# Changing a minibinder against an RNA methyltransferase

A tyrosine, the second of an adjacent pair, sits in a loop of ribosomal RNA small subunit methyltransferase A from Alkaliphilus metalliredigens. This target faces two helices of an 84-residue minibinder.

Target: MDKIVSPSKTKAIVEKYKFRFSKSLGQNFLIDQNILEDIVDGADIQPDDCVIEIGPGIGTLTQFIAEKAHKVVAIEIDRNLIPILKHTLADYQNVEVINQDVLKVDLHQLIADKFEGKPVKVIANLPYYVTTPIVMRFLEEKVPVDSLVIMIQKEVAVRMQAGPGTKDYGALSIAVQYYCNPEILLKVPPSVFIPQPKVESIVIKLQVYPEPKVKVERDDLMFALVKDAFGKRRKTLLNALSSGLLQLSKEIVRESLEAANIDENRRGETLTIEEYATLTKEVAARQ

Starting binder: MTKREELEERLGNVIEQLKKIIFYVDFEEWTAKFIKIAEKAYSLIVEIALNTPLDAPEEEIEKYIERAEKIIEEFEKEKEKARQ

Predicted structure:
């Protein structure tokens, strides 16, 4: 099938399959070839690369990925898009479509079964309500991918890049920057989608480090500390960490902060990744 | 607008409310109670996405709407309780 990236071709396919834009899962279909080409170029797909695409929609971006990649596995949760994808991707022999919730897929097993030990890249157009859990799954489970190129809401992208002491700094900022180097590739205006989203989108590249930014033996504990530190916005570190899900005593928290050379009256939003790593070591020594 | 189209619009509206609950819990509040509510919301969206064809019976759509409304009500009660 010829490339479908255009307003008229996209509308024709949606009408043919009676798919309704406003109905359920909030799919916005990209209709601008220049934006699509910039996304694919930013992913830097080499001939041996395999690609996991999350949320292919009607296959618009998938058609361009399939011409560059060794193999593509596209994961689509909406069963009503599957007949459309079978049609739009019929001419691409290196594409497999899976109707599944990506959060339920065994991503390690998928990569082992499908990709022959070749390099893996992720490309995704993520709806706002699942961006964090999907990204965090790839990063926290250490899924062996080289990079993620994701199209997301501007607000989420700002949180991924935020530094310490800013209002947007949080658990997502730390997790992303611990595992990968975020780079904004382009801003995407609402007018290049149908239906138009209410907010501007950003394409961001997460270049996964070969090793995390800092060495942390108990990174599970570090992220639990981060979650507790940000769980109460206005609390000091002492109070946030002693009243959180880890159930640490104030005595252990105070001793750990002192040993880490961190003032207990600071707020969690001021700590760097390096400070969280040091604190994690001291807390782990006292469990 | 047909009855079917009205039901589908109502379903879309409650799904959007479920998405807002998930986003709120993810970025604003992640206590054990809110996390459980967000999990119910996500699970229902997934069930609809994976299992419900475009021509599903109206009764099935009505049941999804009722299930979504219960989750939304539970969320609103917990928000009100947390303010007290």
């Amino acid at each position: 099938m010829d490339k479908i990236v255009s307003p008229s071709k996209t509308k024709a396919i949606v009408e043919k399959y009676k798919f309704r834009f406003s109905k359920s899962l909030g799919q916005n279909f990209l209709i601008d070839q220049n934006i699509l080409e910039d996304i694919v170029d930013g992913a830097d797909i080499q001939p041996d690369d395999c690609v996991i695409e999350i949320g292919p929609g009607i296959g618009t971006l998938t058609q361009f990925i399939a011409e560059k990649a060794h193999k593509v596995v596209a994961i689509e949760i909406d069963r009503n898009l599957i007949p459309i994808l079978k049609h739009t991707l019929a001419d691409y022999q290196n594409v497999e479509v899976i109707n599944q919730d990506v959060l339920k897929v065994d991503l390690h097993q998928l990569i082992a079964d499908k990709f022959e030990g070749k390099p893996v890249k992720v490309i995704a157009n993520l709806p706002y309500y699942v961006t964090t859990p999907i990204v965090m799954r790839f990063l926290e489970e250490k899924v062996p991918v080289d990079s993620l190129v994701i199209m997301i809401q501007k607000e989420v992208a700002v949180r991924m890049q935020a530094g310490p002491g800013t209002k947007d700094y949080g658990a997502l900022s730390i997790a992303v920057q611990y595992y990968c180097n975020p780079e904004i590739l382009l801003k995407v205006p609402p007018s290049v989608f149908i239906p138009q989203p209410k907010v501007e989108s950003i394409v961001i590249k997460l270049q996964v480090y070969p090793e995390p930014k800092v060495k942390v033996e108990r990174d599970d504990l570090m992220f639990a500390l981060v979650k507790d530190a940000f769980g109460k916005r206005r609390k000091t570190l002492l109070n946030a960490l002693s009243s959180g899900l880890l159930q640490l005593s104030k005595e252990i928290v105070r001793e750990s902060l002192e040993a880490a050379n961190i003032d207990e009256n600071r707020r969690g939003e001021t700590l760097t990744i390096e400070e969280y790593a040091t604190l994690t070591k001291e807390v782990a020594a006292r469990q | 607008m047909t009855k079917r189209e009205e039901l589908e619009e109502r379903l879309g509206n409650v799904i959007e409310q479920l998405k807002k609950i998930i986003f709120y819990v993810d970025f604003e509040e992640w206590t054990a109670k809110f996390i459980k509510i967000a999990e119910k919301a996500y699970s229902l969206i997934v069930e609809i996405a994976l299992n419900t064809p475009l021509d599903a019976p109206e009764e099935e759509i009505e049941k999804y709407i009722e299930r979504a409304e219960k989750i939304i009500e539970e969320f609103e009660k917990e928000k009100e309780k947390a303010r007290q």

Structures, and whether a change helps, harms or preserves binding, come from computation rather than measurement. Each trial changes the best binder so far, called the reference.

## Trial 1: lysine 19 to glutamate, lysine 20 to histidine, isoleucine 22 to phenylalanine, phenylalanine 23 to glutamate

Problem: In the first helix, Lys19 hydrogen-bonds to target Leu25's backbone and joins Ile22 against target Tyr129. Lys20 grazes target Tyr128, where Phe23 packs. What follows?

Solution: Computed binding goes down sharply, and no reliable pose emerges. Two acids may suit this aromatic surface poorly, though neither is tested alone.

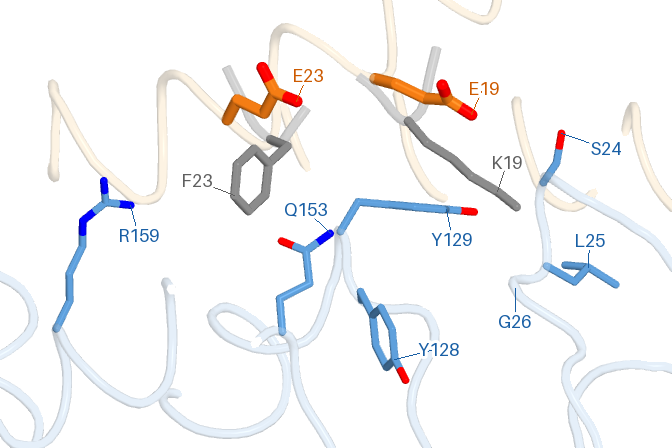
Lysine 19 to glutamate and phenylalanine 23 to glutamate near target Tyr128 and Tyr129, with old side chains gray, new ones orange and target residues blue. These views use one predicted model apiece and draw its polar contacts as dashes; some don't hold up in repeat predictions, and the text doesn't count them.

## Trial 2: glycine 12 to leucine, tryptophan 30 to phenylalanine, tyrosine 42 to phenylalanine, leucine 54 to glutamine

Problem: Second-helix Tyr42 hydrogen-bonds to target Asp101. Loop residues Trp30 and Leu54 touch target Gly231 and Asn80 respectively, while Gly12 lacks steady contact. How does this set fare?

Solution: It is far inferior by the score and cannot be placed confidently. Losing Tyr42's hydroxyl, which bonds to the aspartate, is one possible cause.

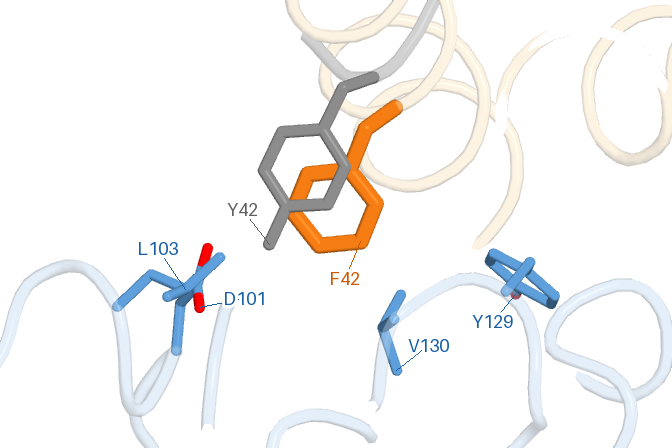
Tyrosine 42 to phenylalanine near target Asp101, Leu103 and Tyr129.

## Trial 3: glutamate 8 to phenylalanine, lysine 19 to threonine, phenylalanine 23 to tryptophan, tyrosine 42 to leucine

Problem: Glu8 forms a salt bridge with target Arg20, while Lys19, Phe23 and Tyr42 surround the target's tyrosine pair. What is the effect?

Solution: Predicted affinity decreases greatly, leaving no trustworthy pose. Altering several anchors together probably removes too much support.

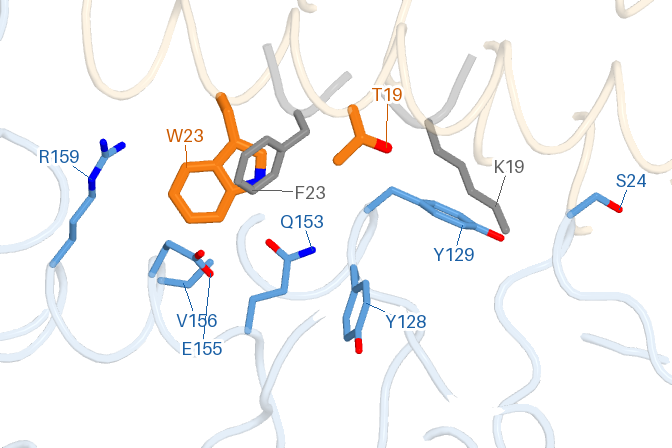
Phenylalanine 23 to tryptophan and lysine 19 to threonine near target Tyr128 and Tyr129.

## Trial 4: isoleucine 15 to serine

Problem: First-helix Ile15 has no steady target contact. Does its identity matter?

Solution: The change is computed to be unfavorable. Ser15 touches target Ser24 and Glu28 pairs with target Arg159, while Glu8 leaves target Lys23. These contacts do not explain the decline, though serine may weaken the helix.

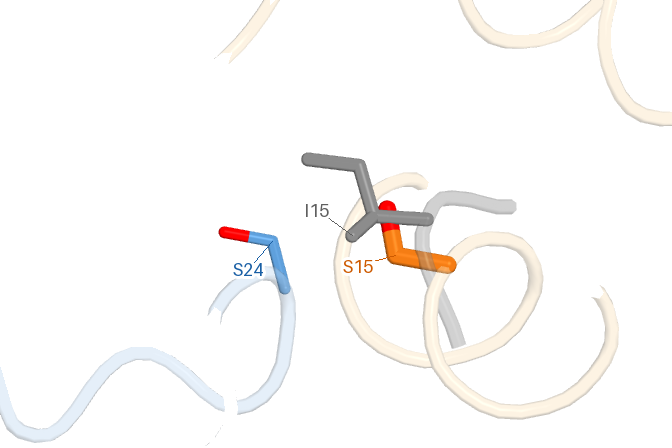
Isoleucine 15 to serine beside target Ser24.

## Trial 5: phenylalanine 27 to leucine, isoleucine 45 to valine, alanine 49 to leucine, leucine 50 to glycine

Problem: Phe27 packs against target Arg159 and Leu172, and Ile45 against target Tyr129. Ala49 and Leu50 cover target Ile77, with Ala49 also bonding backbone to backbone with target Arg79. What does resizing them do?

Solution: The set is predicted to be damaging. Leu27 and Val45 keep target Arg159 and Tyr129 respectively, but Leu49 and Gly50 only skim the surface. Position 49 loses its backbone bond, perhaps because leucine prevents close approach.

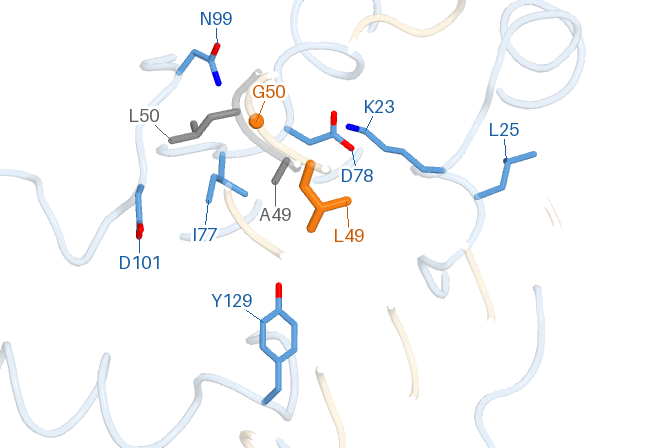
Alanine 49 to leucine and leucine 50 to glycine near target Leu25 and Ile77.

## Trial 6: glutamate 28 to tryptophan

Problem: First-helix Glu28 just brushes target Arg159. What does a large ring do here?

Solution: It is predicted to be tolerated, and the reference stays. Trp28 finds no steady partner, suggesting a peripheral position.

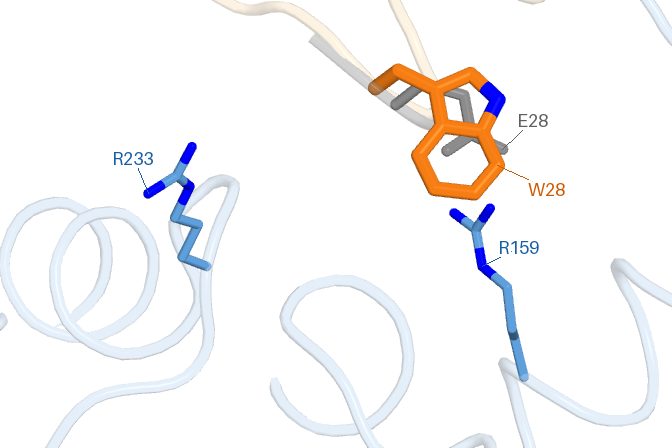
Glutamate 28 to tryptophan near target Arg159 and Arg233.

## Trial 7: phenylalanine 23 to leucine, leucine 50 to methionine, proline 53 to lysine, leucine 54 to serine

Problem: Phe23 touches target Tyr128 and Glu155, and Leu50 touches target Ile77, Asn99 and Gln100. Pro53 and Leu54 lie by target Arg79 and Asn80. Which way does binding move?

Solution: Computed binding goes far down. Leu23 loses target Glu155, Met50 keeps only target Ile77, and Ser54 retains just a backbone bond. Lys53 brings positive charge beside target Arg79, so repulsion may compound thinner packing.

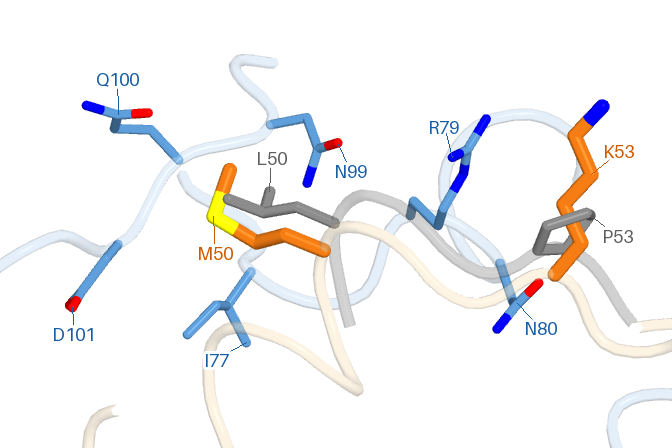
Leucine 50 to methionine and proline 53 to lysine near target Ile77 and Arg79.

## Trial 8: phenylalanine 23 to tyrosine, phenylalanine 27 to glutamine, glutamate 28 to valine, asparagine 51 to glutamine

Problem: Phe23 packs on target Glu155, Phe27 and Glu28 lie by target Arg159, and Asn51 makes a backbone bond with target Arg79. How does the set compare?

Solution: Predicted affinity is about level, so nothing carries forward. Tyr23 hydrogen-bonds to target Glu155, and Gln27 to target Thr132 and Arg159. Gln51 keeps its bond, Val28 lacks steady contact, and Lys19 loses its bond to target Leu25. Gains plausibly offset losses.

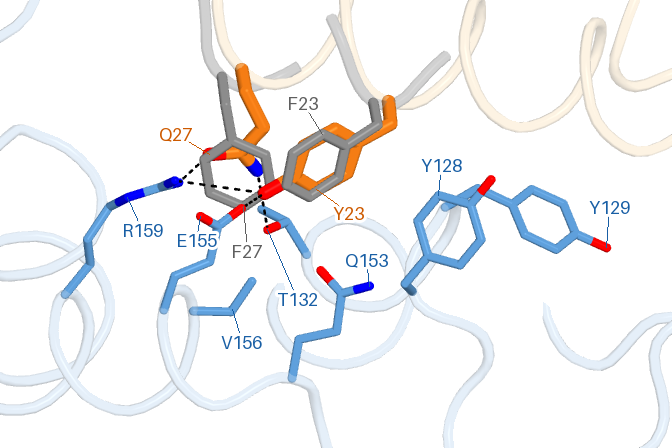
Phenylalanine 23 to tyrosine and phenylalanine 27 to glutamine near target Thr132, Glu155 and Arg159.

## Trial 9: leucine 50 to glutamate

Problem: Leu50, late in the second helix, rests on target Ile77, Asn99 and Gln100. What does an acid do?

Solution: It is predicted to be severely damaging. The pose shifts, Glu50 makes only a backbone bond with target Arg79, and Glu16 and Lys19 lose hydrogen bonds. Negative charge may be costly beside target Ile77 and the neighboring aspartates.

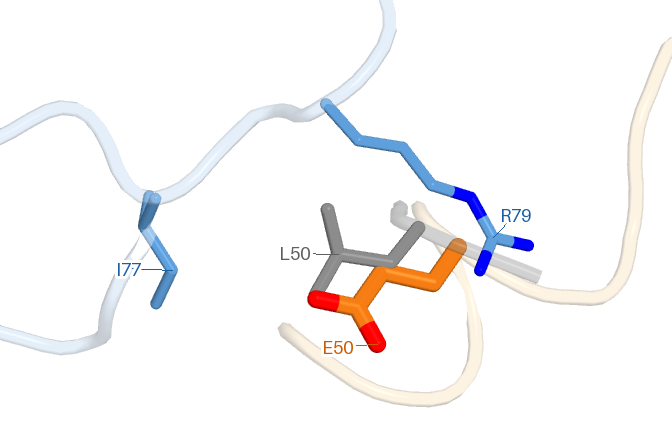
Leucine 50 to glutamate near target Ile77 and Arg79, with the old binder laid onto the new pose.

## Trial 10: threonine 52 to leucine

Problem: Loop residue Thr52 lightly touches target Arg79 and Asn80. What does leucine do?

Solution: Predicted affinity increases, making this the reference. Leu52 forms a backbone hydrogen bond with target Asn80, although Lys19 loses its bond to target Leu25. Leucine may help by settling the loop's shape.

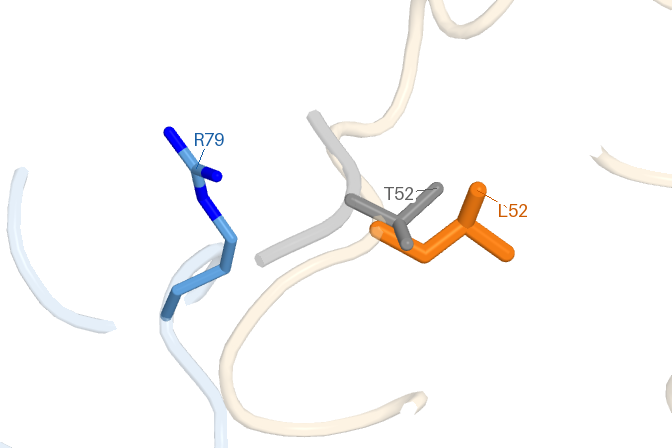
Threonine 52 to leucine beside target Arg79.

## Trial 11: isoleucine 15 to leucine, aspartate 26 to glutamate, phenylalanine 27 to tyrosine, leucine 50 to glutamine

Problem: Ile15 now touches target Leu25, and Asp26 hydrogen-bonds to target Thr132. Phe27 packs on target Arg159 and Leu172, and Leu50 on target Ile77 and Asn99. What results?

Solution: The set is superior by the score and becomes the reference. Leu15 loosens and Glu26 keeps only packing. Tyr27 takes over the bond to target Thr132, and Gln50 bonds to target Ile77's backbone. A neutral amide may suit that spot, but the credit cannot be divided.

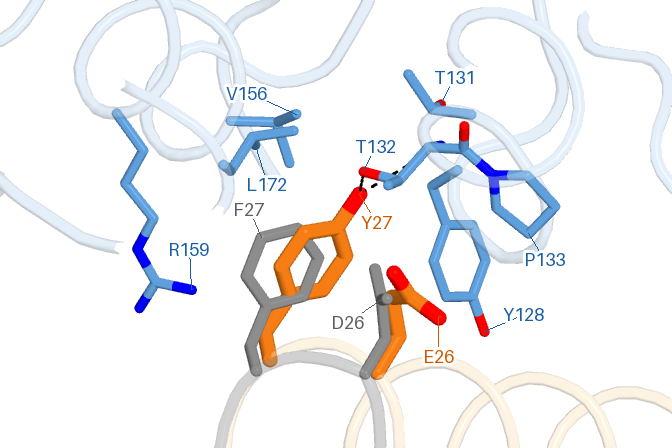
Phenylalanine 27 to tyrosine and aspartate 26 to glutamate near target Thr132, Val156 and Arg159.

## Trial 12: isoleucine 48 to leucine

Problem: Second-helix Ile48 lacks steady target contact. Does its isomer behave differently?

Solution: Computed binding hardly moves, and the reference stands. Leu48 merely grazes target Leu25, probably too lightly to matter.

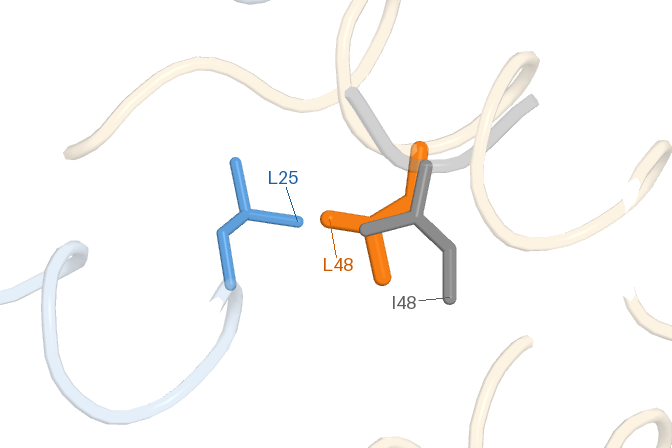
Isoleucine 48 to leucine beside target Leu25.

## Trial 13: glutamate 26 to leucine, tyrosine 27 to leucine, tyrosine 42 to histidine, leucine 54 to tyrosine

Problem: Glu26 and Tyr27 meet target Thr132, and Leu54 meets target Phe19 and Asn80. Tyr42 spans target Asp101, Leu103, Tyr129 and Val130. What is the net effect?

Solution: The set is computed to be strongly unfavorable. Leu26 adds target Pro133 and Tyr54 bonds to target Arg20, but Leu27 loses target Thr132 and His42 keeps only target Leu103. Central losses likely outweigh gains at the rim.

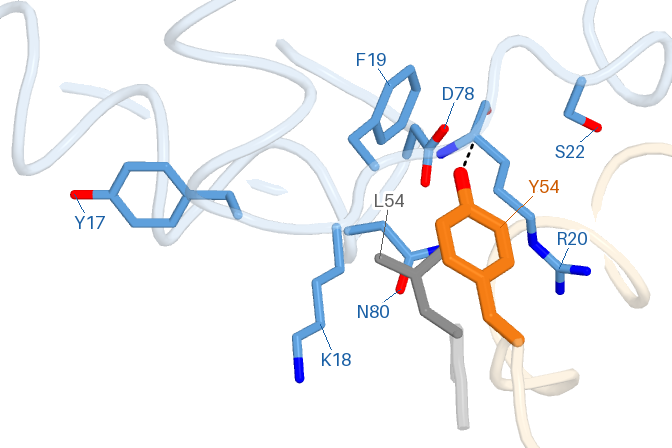
Leucine 54 to tyrosine near target Phe19, Arg20 and Asn80.

## Trial 14: lysine 20 to methionine, tyrosine 27 to arginine, isoleucine 48 to leucine, glutamine 50 to asparagine

Problem: Lys20 skims target Tyr128, and Ile48 has no steady partner. Tyr27 packs on target Val156 and Arg159, and Gln50 bonds to target Ile77's backbone. What happens?

Solution: Predicted affinity decreases. Met20 engages target Tyr128, Leu48 grazes target Leu25, and Arg27 forms a salt bridge with target Glu155. However, the ring's packing disappears and the shorter Asn50 misses the backbone bond, losses that may dominate.

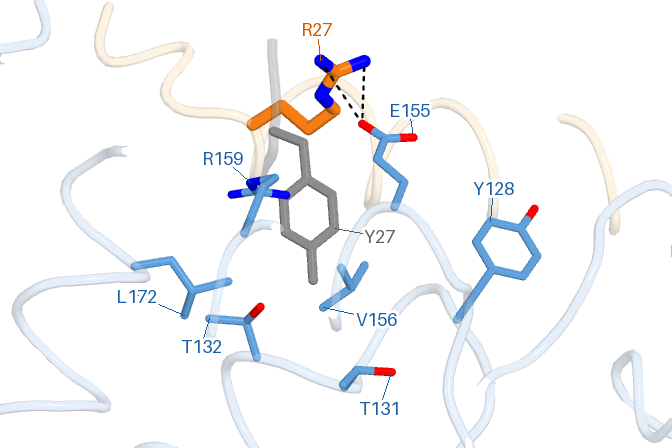
Tyrosine 27 to arginine near target Glu155, Val156 and Arg159.

## Trial 15: isoleucine 21 to methionine, tyrosine 27 to phenylalanine, tryptophan 30 to lysine, threonine 31 to glycine

Problem: Tyr27 bonds to target Thr132, and Trp30 grazes target Lys227, Phe230 and Gly231. Ile21 and Thr31 lack steady contacts. How does this combination fare?

Solution: It is predicted to be advantageous and becomes the reference. Phe27 packs on target Glu155, Val156 and Arg159, making a backbone bond with the arginine, and Phe23 gains target Tyr129. The other changed residues make no steady contact. Better seating of the helix may contribute, though no change is isolated.

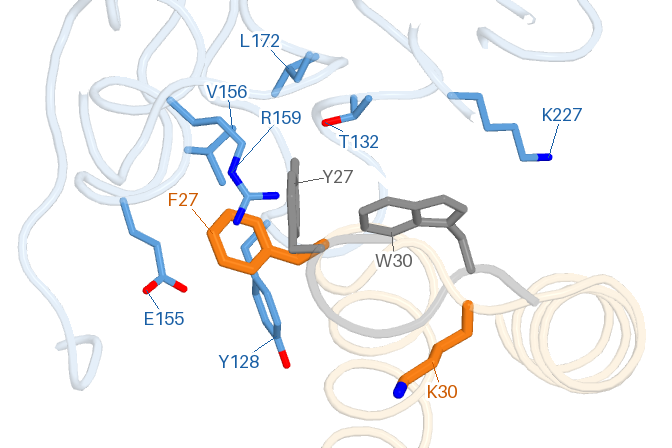
Tyrosine 27 to phenylalanine and tryptophan 30 to lysine near target Val156, Arg159 and Lys227.

## Trial 16: isoleucine 22 to lysine

Problem: First-helix Ile22 packs against target Tyr129. What does lysine do there?

Solution: Computed binding goes down, so the reference stays. Lys22 still touches the ring, but Phe23 loses target Glu155 and Gln50 loses its hydrogen bond. A flexible, charged chain probably fits less snugly.

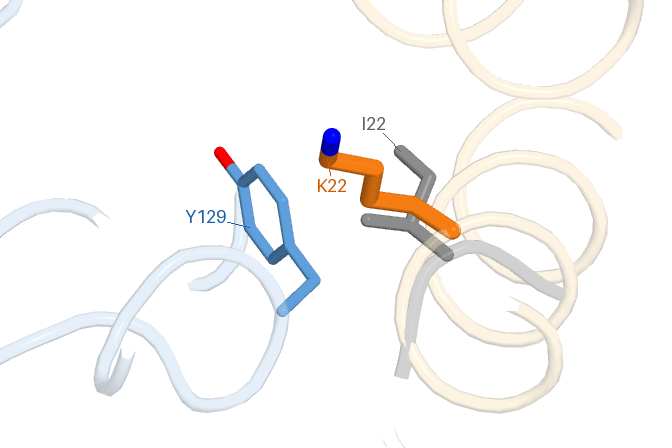
Isoleucine 22 to lysine beside target Tyr129.

## The resulting binder

The best design comes from trial 15 and includes the changes of trials 10 and 11, with position 27 back to phenylalanine. It is far superior to the start by the score, with a confidently predicted interface.

Final binder: MTKREELEERLGNVLEQLKKMIFYVEFEEKGAKFIKIAEKAYSLIVEIAQNLPLDAPEEEIEKYIERAEKIIEEFEKEKEKARQ

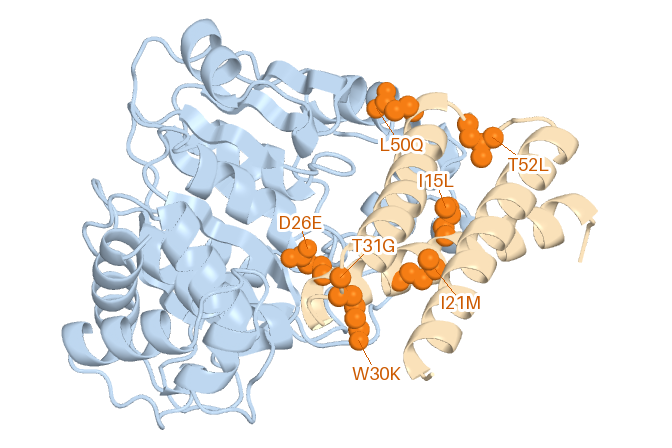
The final complex, with target pale blue, binder pale orange and side chains differing from the start as orange spheres.

## What this target wants

The predictions favor surrounding target Tyr128 and Tyr129 with the binder's Lys19, hydrophobic Ile22 and Ile45, aromatic Phe23, and Tyr42, which also bonds to target Asp101. They favor a ring at binder position 27 against target Val156 and Arg159, small Ala49 and neutral Gln50 beside target Ile77, and Leu52 by target Asn80.

They disfavor glutamate at binder position 50, lysine at 22 and serine at 15, each tested alone. Evidence from combined changes also cautions against replacing Tyr42 or Lys19, enlarging Ala49, and placing positive charge beside target Arg79.